# Minibinder mutations against a Clostridium phage XkdN-like protein

The binder covers a mostly helical surface of the phage XkdN-like protein from Clostridium. Methionine and isoleucine side chains lie among charged and polar residues there, beside two glycine-containing loops. All structures and binding outcomes described here are computed, and none is measured in a laboratory.

Target sequence: MAIKIEDLLKNKGILDEKISEKTKELTIKSLKENGIGDGKIIIKSLDMDTIQSAIREAKGDMYKSSIIACYKGIIEPNLKDKKLHEGYGCKTNPHGIVNHFLDPSEVKAVSDEISALSGVGRDASEVIEEIKK

Starting binder, 71 residues: SFFGFFYFAFSYLVSNRKDRKAYREAEKRFLDAFNRAKGLKSEDEQERILQRPFKEFVDLLDEEEEELARA

Co-folded model of the target and the binder:
């Protein structure tokens, strides 16, 4: 039986949780090896509007898109902290804080983890049980 | 993977934008580059192949929005 409007309305709590923002803890090996907060960061999923905004702000530059995705997707440490930007001299370019503690490989790996949390790249067979034609 | 992120973002951005020849041509160039890149193991090489077609598509989006804002 197909899903009805009533099914969506009565299951709002479950659906809100299913669609909710997801978080994940990552350990960055270079940061751990240097004794920086056990190397741990917390990332969150991004919605499609945020992903689109990152790409548009980056003017289509793929690496800059990844920088902006990291900036928006890392919730611990709080990269939006004004004292942090002042301390690293990036008040006029807040996204630049990402390059101050992650190298290019790490930026790409963290943005990849953020996109995975956001549901990017899953196979249809992982999300649709049966495809009938 | 980093490669999957840009394919997903491209697919999202191109949806409902195939009404103009420029978008269809940009889509073709990106998909051709994507197919060449997906056989590569190096993310740096994949980025090198995809960067230009991806940026050209985003530039088209920005140009279209400027045109609509002036209309």
């Amino acid at each position: 039986m197909a899903i009805k409007i009533e099914d969506l309305l009565k299951n709002k709590g479950i659906l809100d949780e299913k669609i909710s923002e997801k978080t994940k803890e990552l350990t960055i090996k270079s940061l751990k090896e240097n004794g920086i907060g056990d190397g741990k960061i917390i990332i969150k999923s991004l919605d499609m509007d945020t992903i689109q905004s990152a790409i548009r702000e980056a003017k289509g530059d793929m690496y800059k898109s990844s920088i902006i995705a990291c900036y928006k997707g890392i919730i611990e440490p709080n990269l939006k902290d004004k004292k942090l930007h002042e301390g690293y001299g990036c008040k006029t370019n807040p996204h630049g804080i990402v390059n101050h503690f992650l190298d290019p490989s790490e930026v790409k790996a963290v943005s990849d983890e953020i996109s995975a949390l956001s549901g990017v790249g899953r196979d249809a067979s992982e999300v649709i049980e049966e495809i009938k034609k | 993977s980093f490669f999957g992120f840009f394919y997903f973002a491209f697919s999202y951005l191109v949806s409902n934008r195939k009404d103009r020849k420029a978008y269809r041509e940009a889509e073709k160039r990106f998909l051709d580059a994507f197919n060449r890149a997906k056989g590569l193991k190096s993310e740096d090489e994949q980025e090198r192949i995809l960067q230009r077609p991806f940026k050209e598509f985003v530039d088209l989006l920005d140009e279209e929005e400027e045109e609509l804002a002036r209309a």

The binder meets the target through helices 1 and 3. Helix 1 presents F2, F5, F6, F8, Y12 and L13. Helix 3 lies across the target's K59 to M62 and forms salt bridges with target R56 and K108. Each design adds one mutation to the best design so far.

## L to I at position 13

Binder L13, in helix 1, rests against target Q52. With isoleucine there, the design comes out behind the starting binder in the prediction, so leucine stays. I13 still touches the same glutamine, and the contacts do not explain the loss. One possibility is that a beta-branched side chain suits the helix less well.

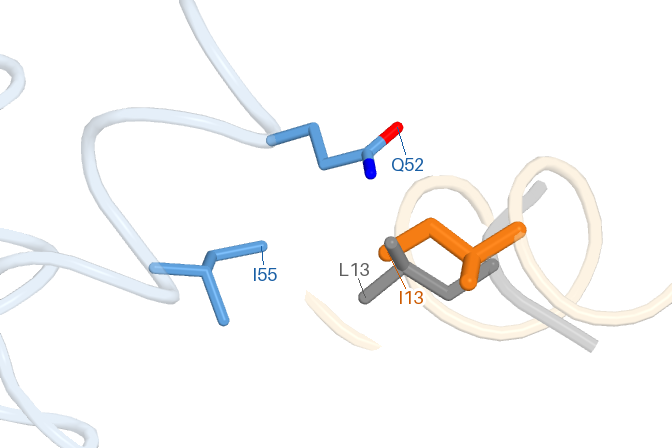
L to I at position 13 near target Q52 and I55, with the old side chain in gray, the new one in orange and target residues in blue. Here and below, any dashes link polar atoms that lie close in one sampled model; only those that persist from model to model count as bonds in the text.

## V to F at position 58

In helix 3, binder V58 lies against the target's loop residues K59 and G60. The prediction puts phenylalanine behind, and the mutation is dropped. No reliable placement of the binder emerges. A large ring may be hard to fit so close to the loop's backbone.

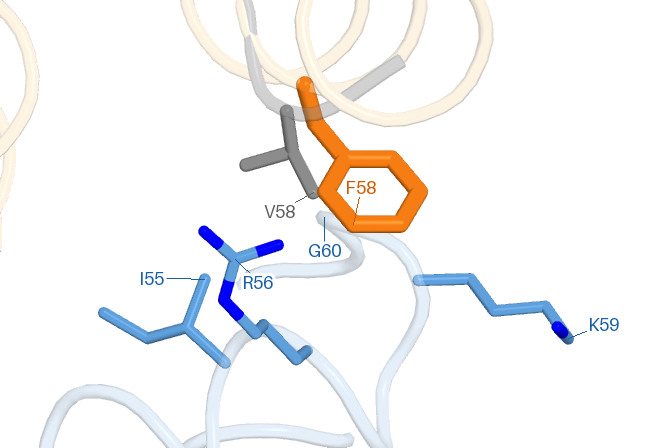
V to F at position 58, with target I55, R56, K59 and G60.

## E to Q at position 47

Binder E47, also in helix 3, forms a salt bridge with target K108. Glutamine comes out about level in the prediction and is not adopted. Q47 hydrogen bonds to that lysine and touches target M62, which may compensate for the lost charge pairing.

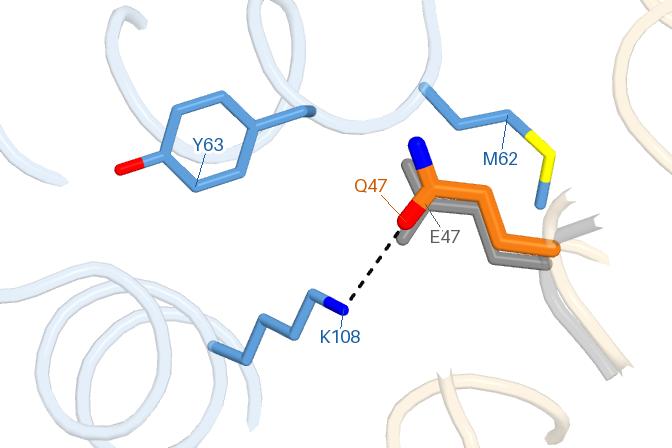
E to Q at position 47, with target M62, Y63 and K108.

## E to A at position 47

Alanine now replaces the same glutamate, the partner of target K108. This design falls behind in the prediction, so E47 remains. Its binding geometry is uncertain, but a plausible cause is that alanine, unlike glutamate or glutamine, offers the lysine no polar group.

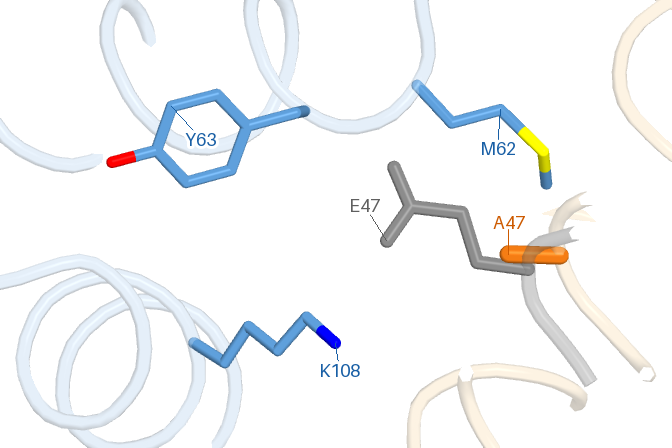
E to A at position 47, with target M62, Y63 and K108.

## F to M at position 5

Binder F5, in helix 1, contacts target I51 and S115. Methionine comes out ahead in the prediction, giving a new best design so far. M5 keeps both contacts, and binder F6 now reaches target I55. The flexible chain may fill the same space while letting its neighbor settle closer.

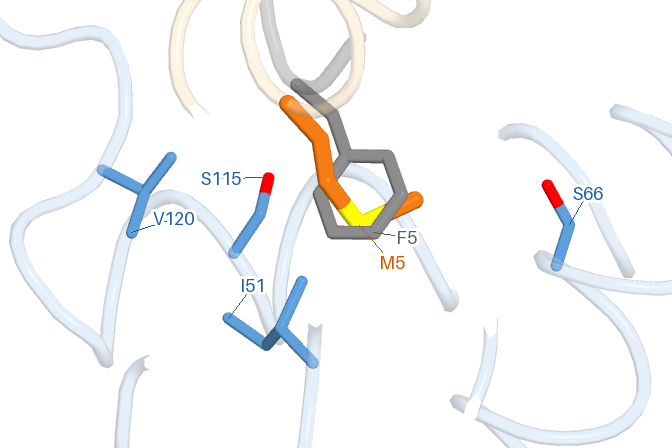
F to M at position 5, with target I51, S66, S115 and V120.

## Y to T at position 12

Further along helix 1, binder Y12 lies against target M48 and Q52. Threonine lands far behind in the prediction, and tyrosine is retained. The model cannot place this variant with confidence. Threonine keeps a hydroxyl but probably lacks the reach and broad face needed to cover those two side chains.

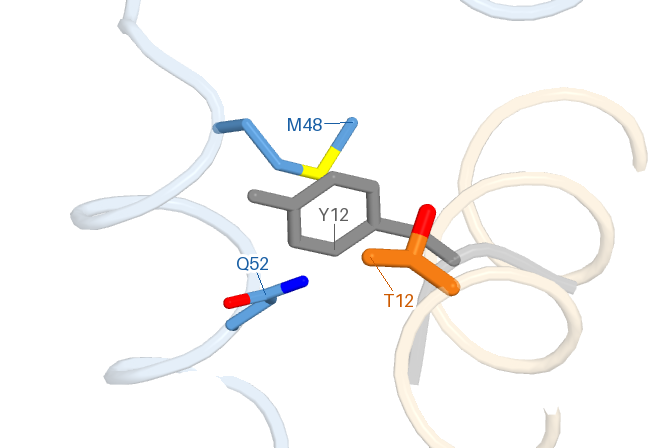
Y to T at position 12, with target M48 and Q52.

## F to W at position 2

Near the start of helix 1, binder F2 leans on target K108 and hydrogen bonds through its backbone to target D112. Tryptophan moves the design ahead in the prediction and is carried forward with M5.

W2 keeps the lysine contact, adds target M62, and hydrogen bonds to target S66 and S111. The earlier backbone bond disappears, as does the salt bridge from binder D44 to target K108. The larger ring, with its polar NH, seems to suit this mix of nonpolar surface and serine hydroxyls well enough to outweigh those losses.

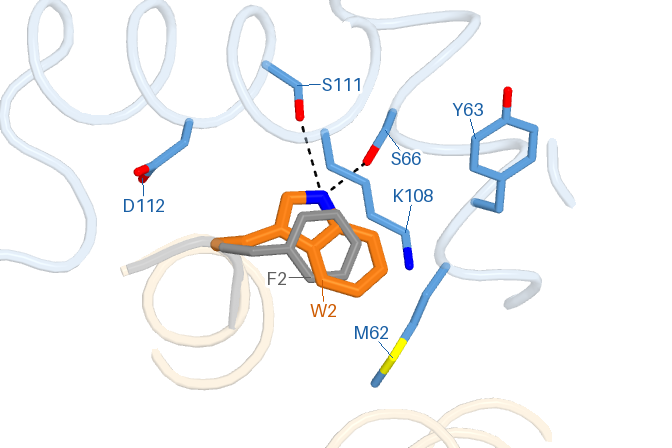
F to W at position 2, with target M62, S66, K108, S111 and D112.

## F to I at position 8

In the best design so far, F8 of helix 1 touches target M48 and V120. The isoleucine design comes out far behind in the prediction and is set aside. Its position on the target is unresolved. A shorter, branched side chain may fail to span the surface that a ring covers.

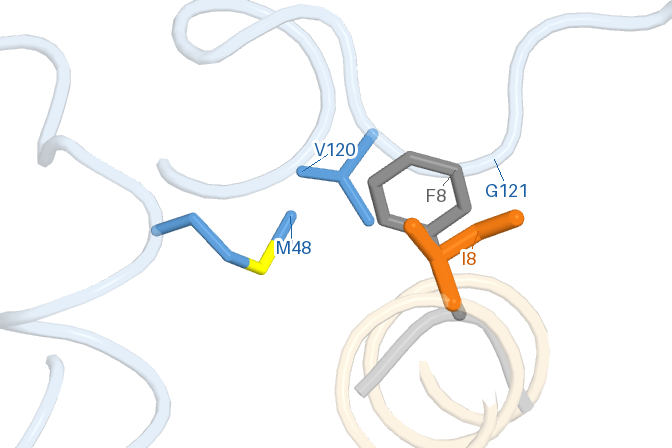
F to I at position 8, with target M48, V120 and G121.

## V to E at position 58

Binder V58 now sits against target R56, K59 and G60. Glutamate trails by a wide margin in the prediction, so valine stays. Despite the two basic target residues nearby, there is no dependable model of the complex. Together with the phenylalanine result, this suggests a snug site that prefers a small nonpolar group.

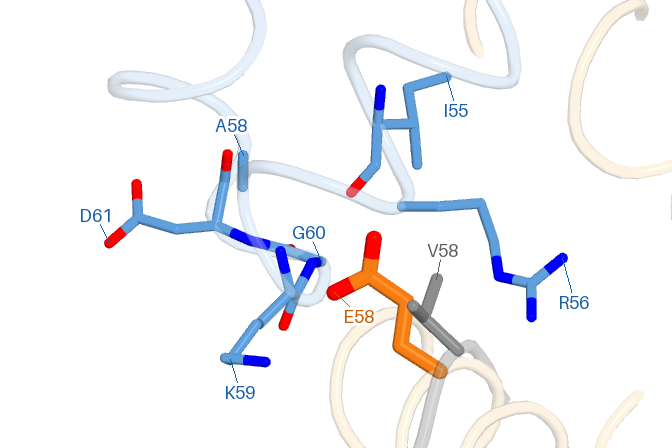
V to E at position 58, with the variant overlaid on the earlier design's pose near target I55, R56, K59 and G60.

## L to M at position 13

Binder L13 still has target Q52 as its partner. With methionine, the design comes out ahead in the prediction, and M13 joins W2 and M5 in the best design so far.

M13 touches target I55 as well as Q52, although binder M5 loses target I51 and binder F8 loses target V120. An unbranched chain may reach nonpolar surface that both leucine and isoleucine miss.

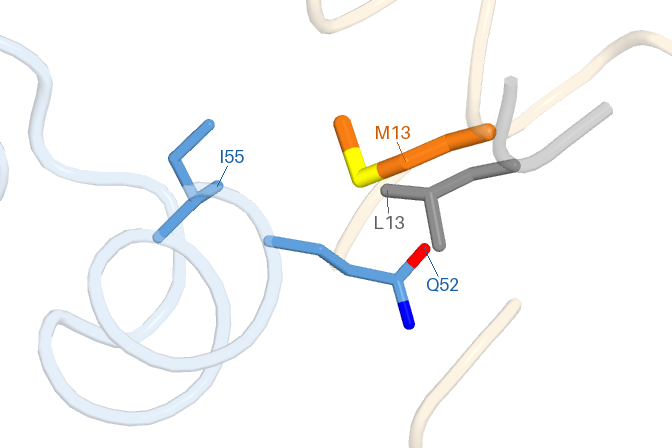
L to M at position 13, with target Q52 and I55.

## E to M at position 65

Late in helix 3, binder E65 forms a salt bridge with target R56. The prediction is about even for methionine, and glutamate is kept. M65 lies against the arginine instead. That packing may replace the salt bridge, or the bridge may matter little.

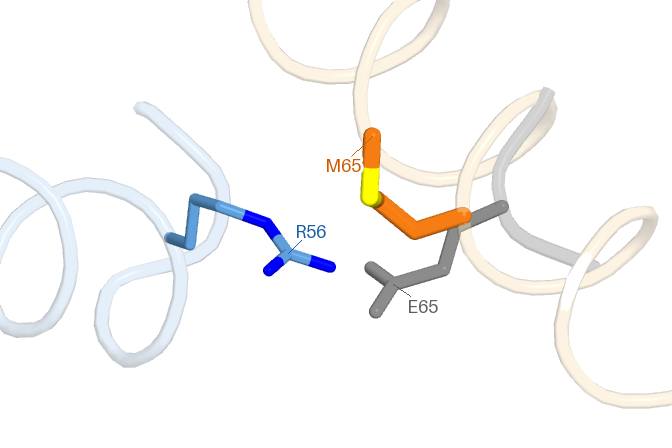
E to M at position 65, with target R56.

## E to L at position 27

Binder E27 is in helix 2 and makes no consistent contact with the target. Leucine drops the design far behind in the prediction and is not carried forward.

L27 has no lasting target contact either, yet the interface shifts. Binder W2 loses its hydrogen bond to target S66, and binder Q51 stops packing against target D61 and M62. Meanwhile, binder S1, M5 and F10 gain contacts with target D112, I51 and I55, respectively. The cause appears indirect, perhaps a change in how the binder's helices sit together.

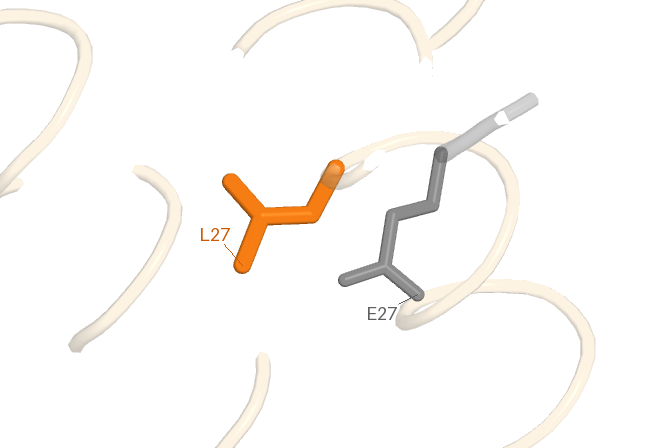
E to L at position 27, with no target residue near enough to be drawn.

## E to R at position 65

Arginine reverses the charge of binder E65, which pairs with target R56. The two designs finish roughly tied in the prediction, so E65 stays. R65 puts a positive charge near the target's arginine, while binder F8 regains target V120. With acidic, neutral and basic residues faring alike, this position probably contributes little.

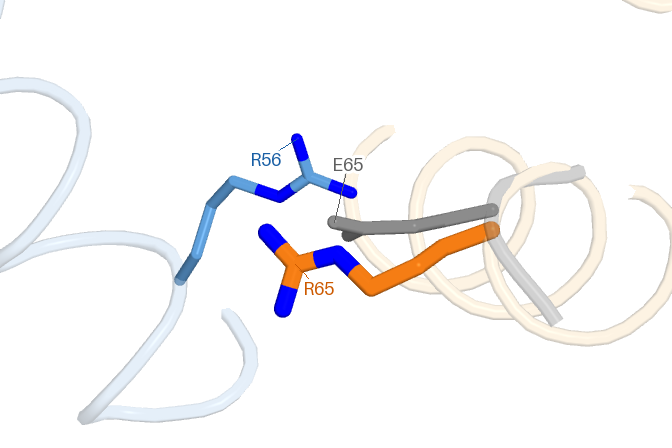
E to R at position 65, with target R56.

## F to Y at position 8

At this stage, binder F8 rests on target G121. Tyrosine comes out neither ahead nor behind in the prediction, and phenylalanine remains. Y8 covers target V120 and G121 and hydrogen bonds to the backbone of target R122, while binder M5 recovers target I51. Given the isoleucine result, the ring appears to matter more than these additions.

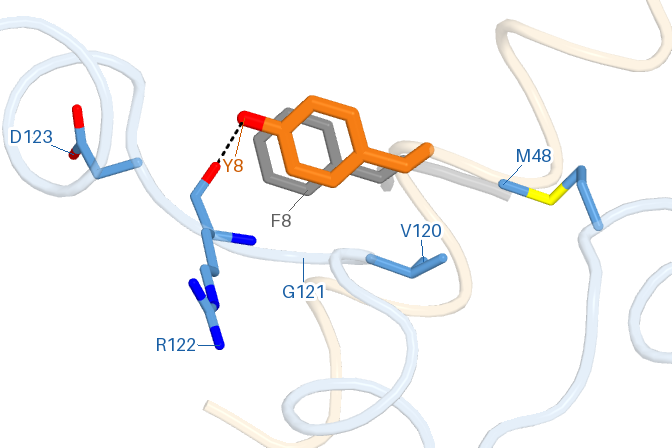
F to Y at position 8, with target M48, V120, G121, R122 and D123.

## D to Q at position 44

In the best design so far, D44 of helix 3 again forms a salt bridge with target K108. Glutamine leaves the prediction essentially unchanged and is not kept. Q44 has no persistent target contact. The bridge may be dispensable because binder E47 also pairs with that lysine.

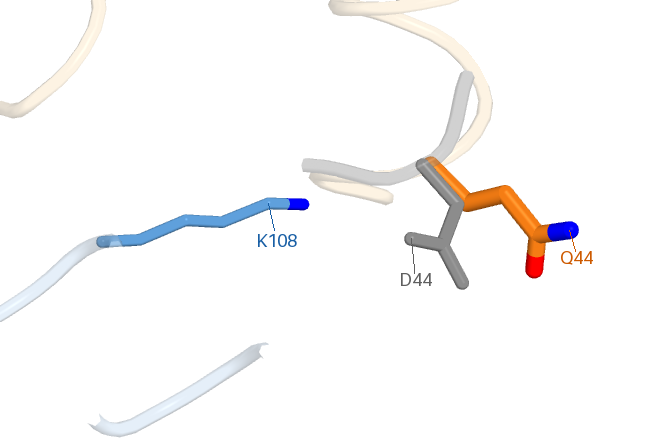
D to Q at position 44, with target K108.

## E to A at position 47, alongside W2, M5 and M13

Binder E47, still paired with target K108, is changed to alanine in this newer background. The design comes out far behind in the prediction, and glutamate stays.

A47 only grazes target M62. Binder W2 gains a backbone hydrogen bond to target D112, and binder M5 and F8 both reach target V120. These gains apparently cannot replace a polar partner for the lysine at this position.

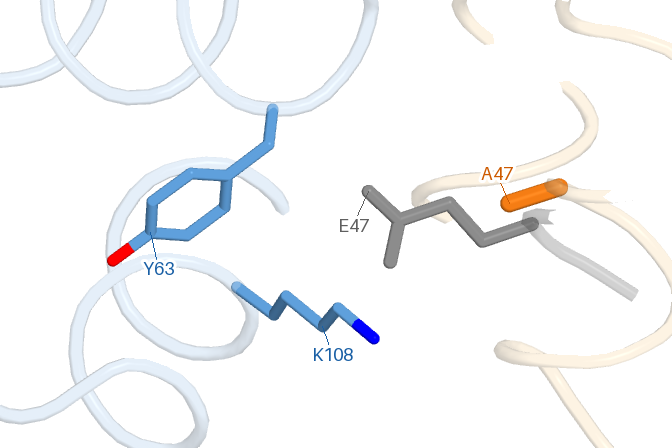
E to A at position 47, with target Y63 and K108.

## The resulting binder and what the target wants

The best design overall combines F to W at position 2, F to M at position 5 and L to M at position 13. It comes out far ahead of the starting binder in the prediction, with a confidently modelled interface.

Final sequence: SWFGMFYFAFSYMVSNRKDRKAYREAEKRFLDAFNRAKGLKSEDEQERILQRPFKEFVDLLDEEEEELARA

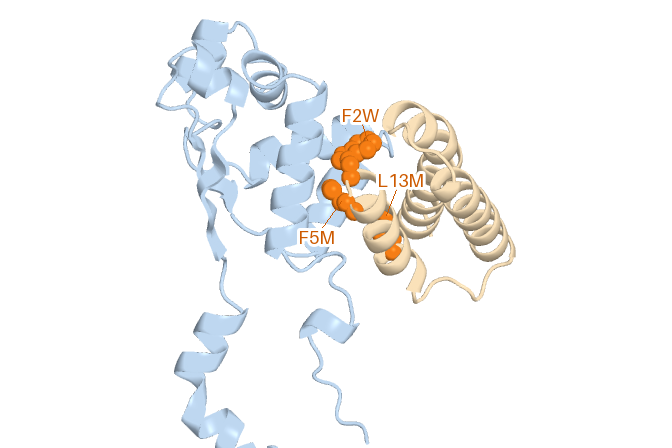
The whole final complex, with the target in pale blue, the binder in pale orange and side chains that differ from the start as orange spheres.

On binder helix 1, the predictions favor large rings combined with flexible nonpolar chains. Tryptophan at position 2 suits the target's M62, K108 and nearby serines, and methionine is preferred at positions 5 and 13. Position 8 takes either phenylalanine or tyrosine, and position 12 favors tyrosine against target M48 and Q52. The beta-branched replacements tried at positions 8, 12 and 13 are all disfavored.

On helix 3, the predictions favor glutamate or glutamine over alanine at position 47, facing target K108. Beside the target's K59 and G60, they favor compact valine at position 58 over a bulky ring or an acid. Binder positions 44 and 65 tolerate losing their salt bridges. Binder F6, L50, Q51 and F54 surround target M62, and binder D62 pairs with target R56, but no mutation tests their importance. Away from the interface, the predictions favor keeping binder E27 and avoiding leucine there.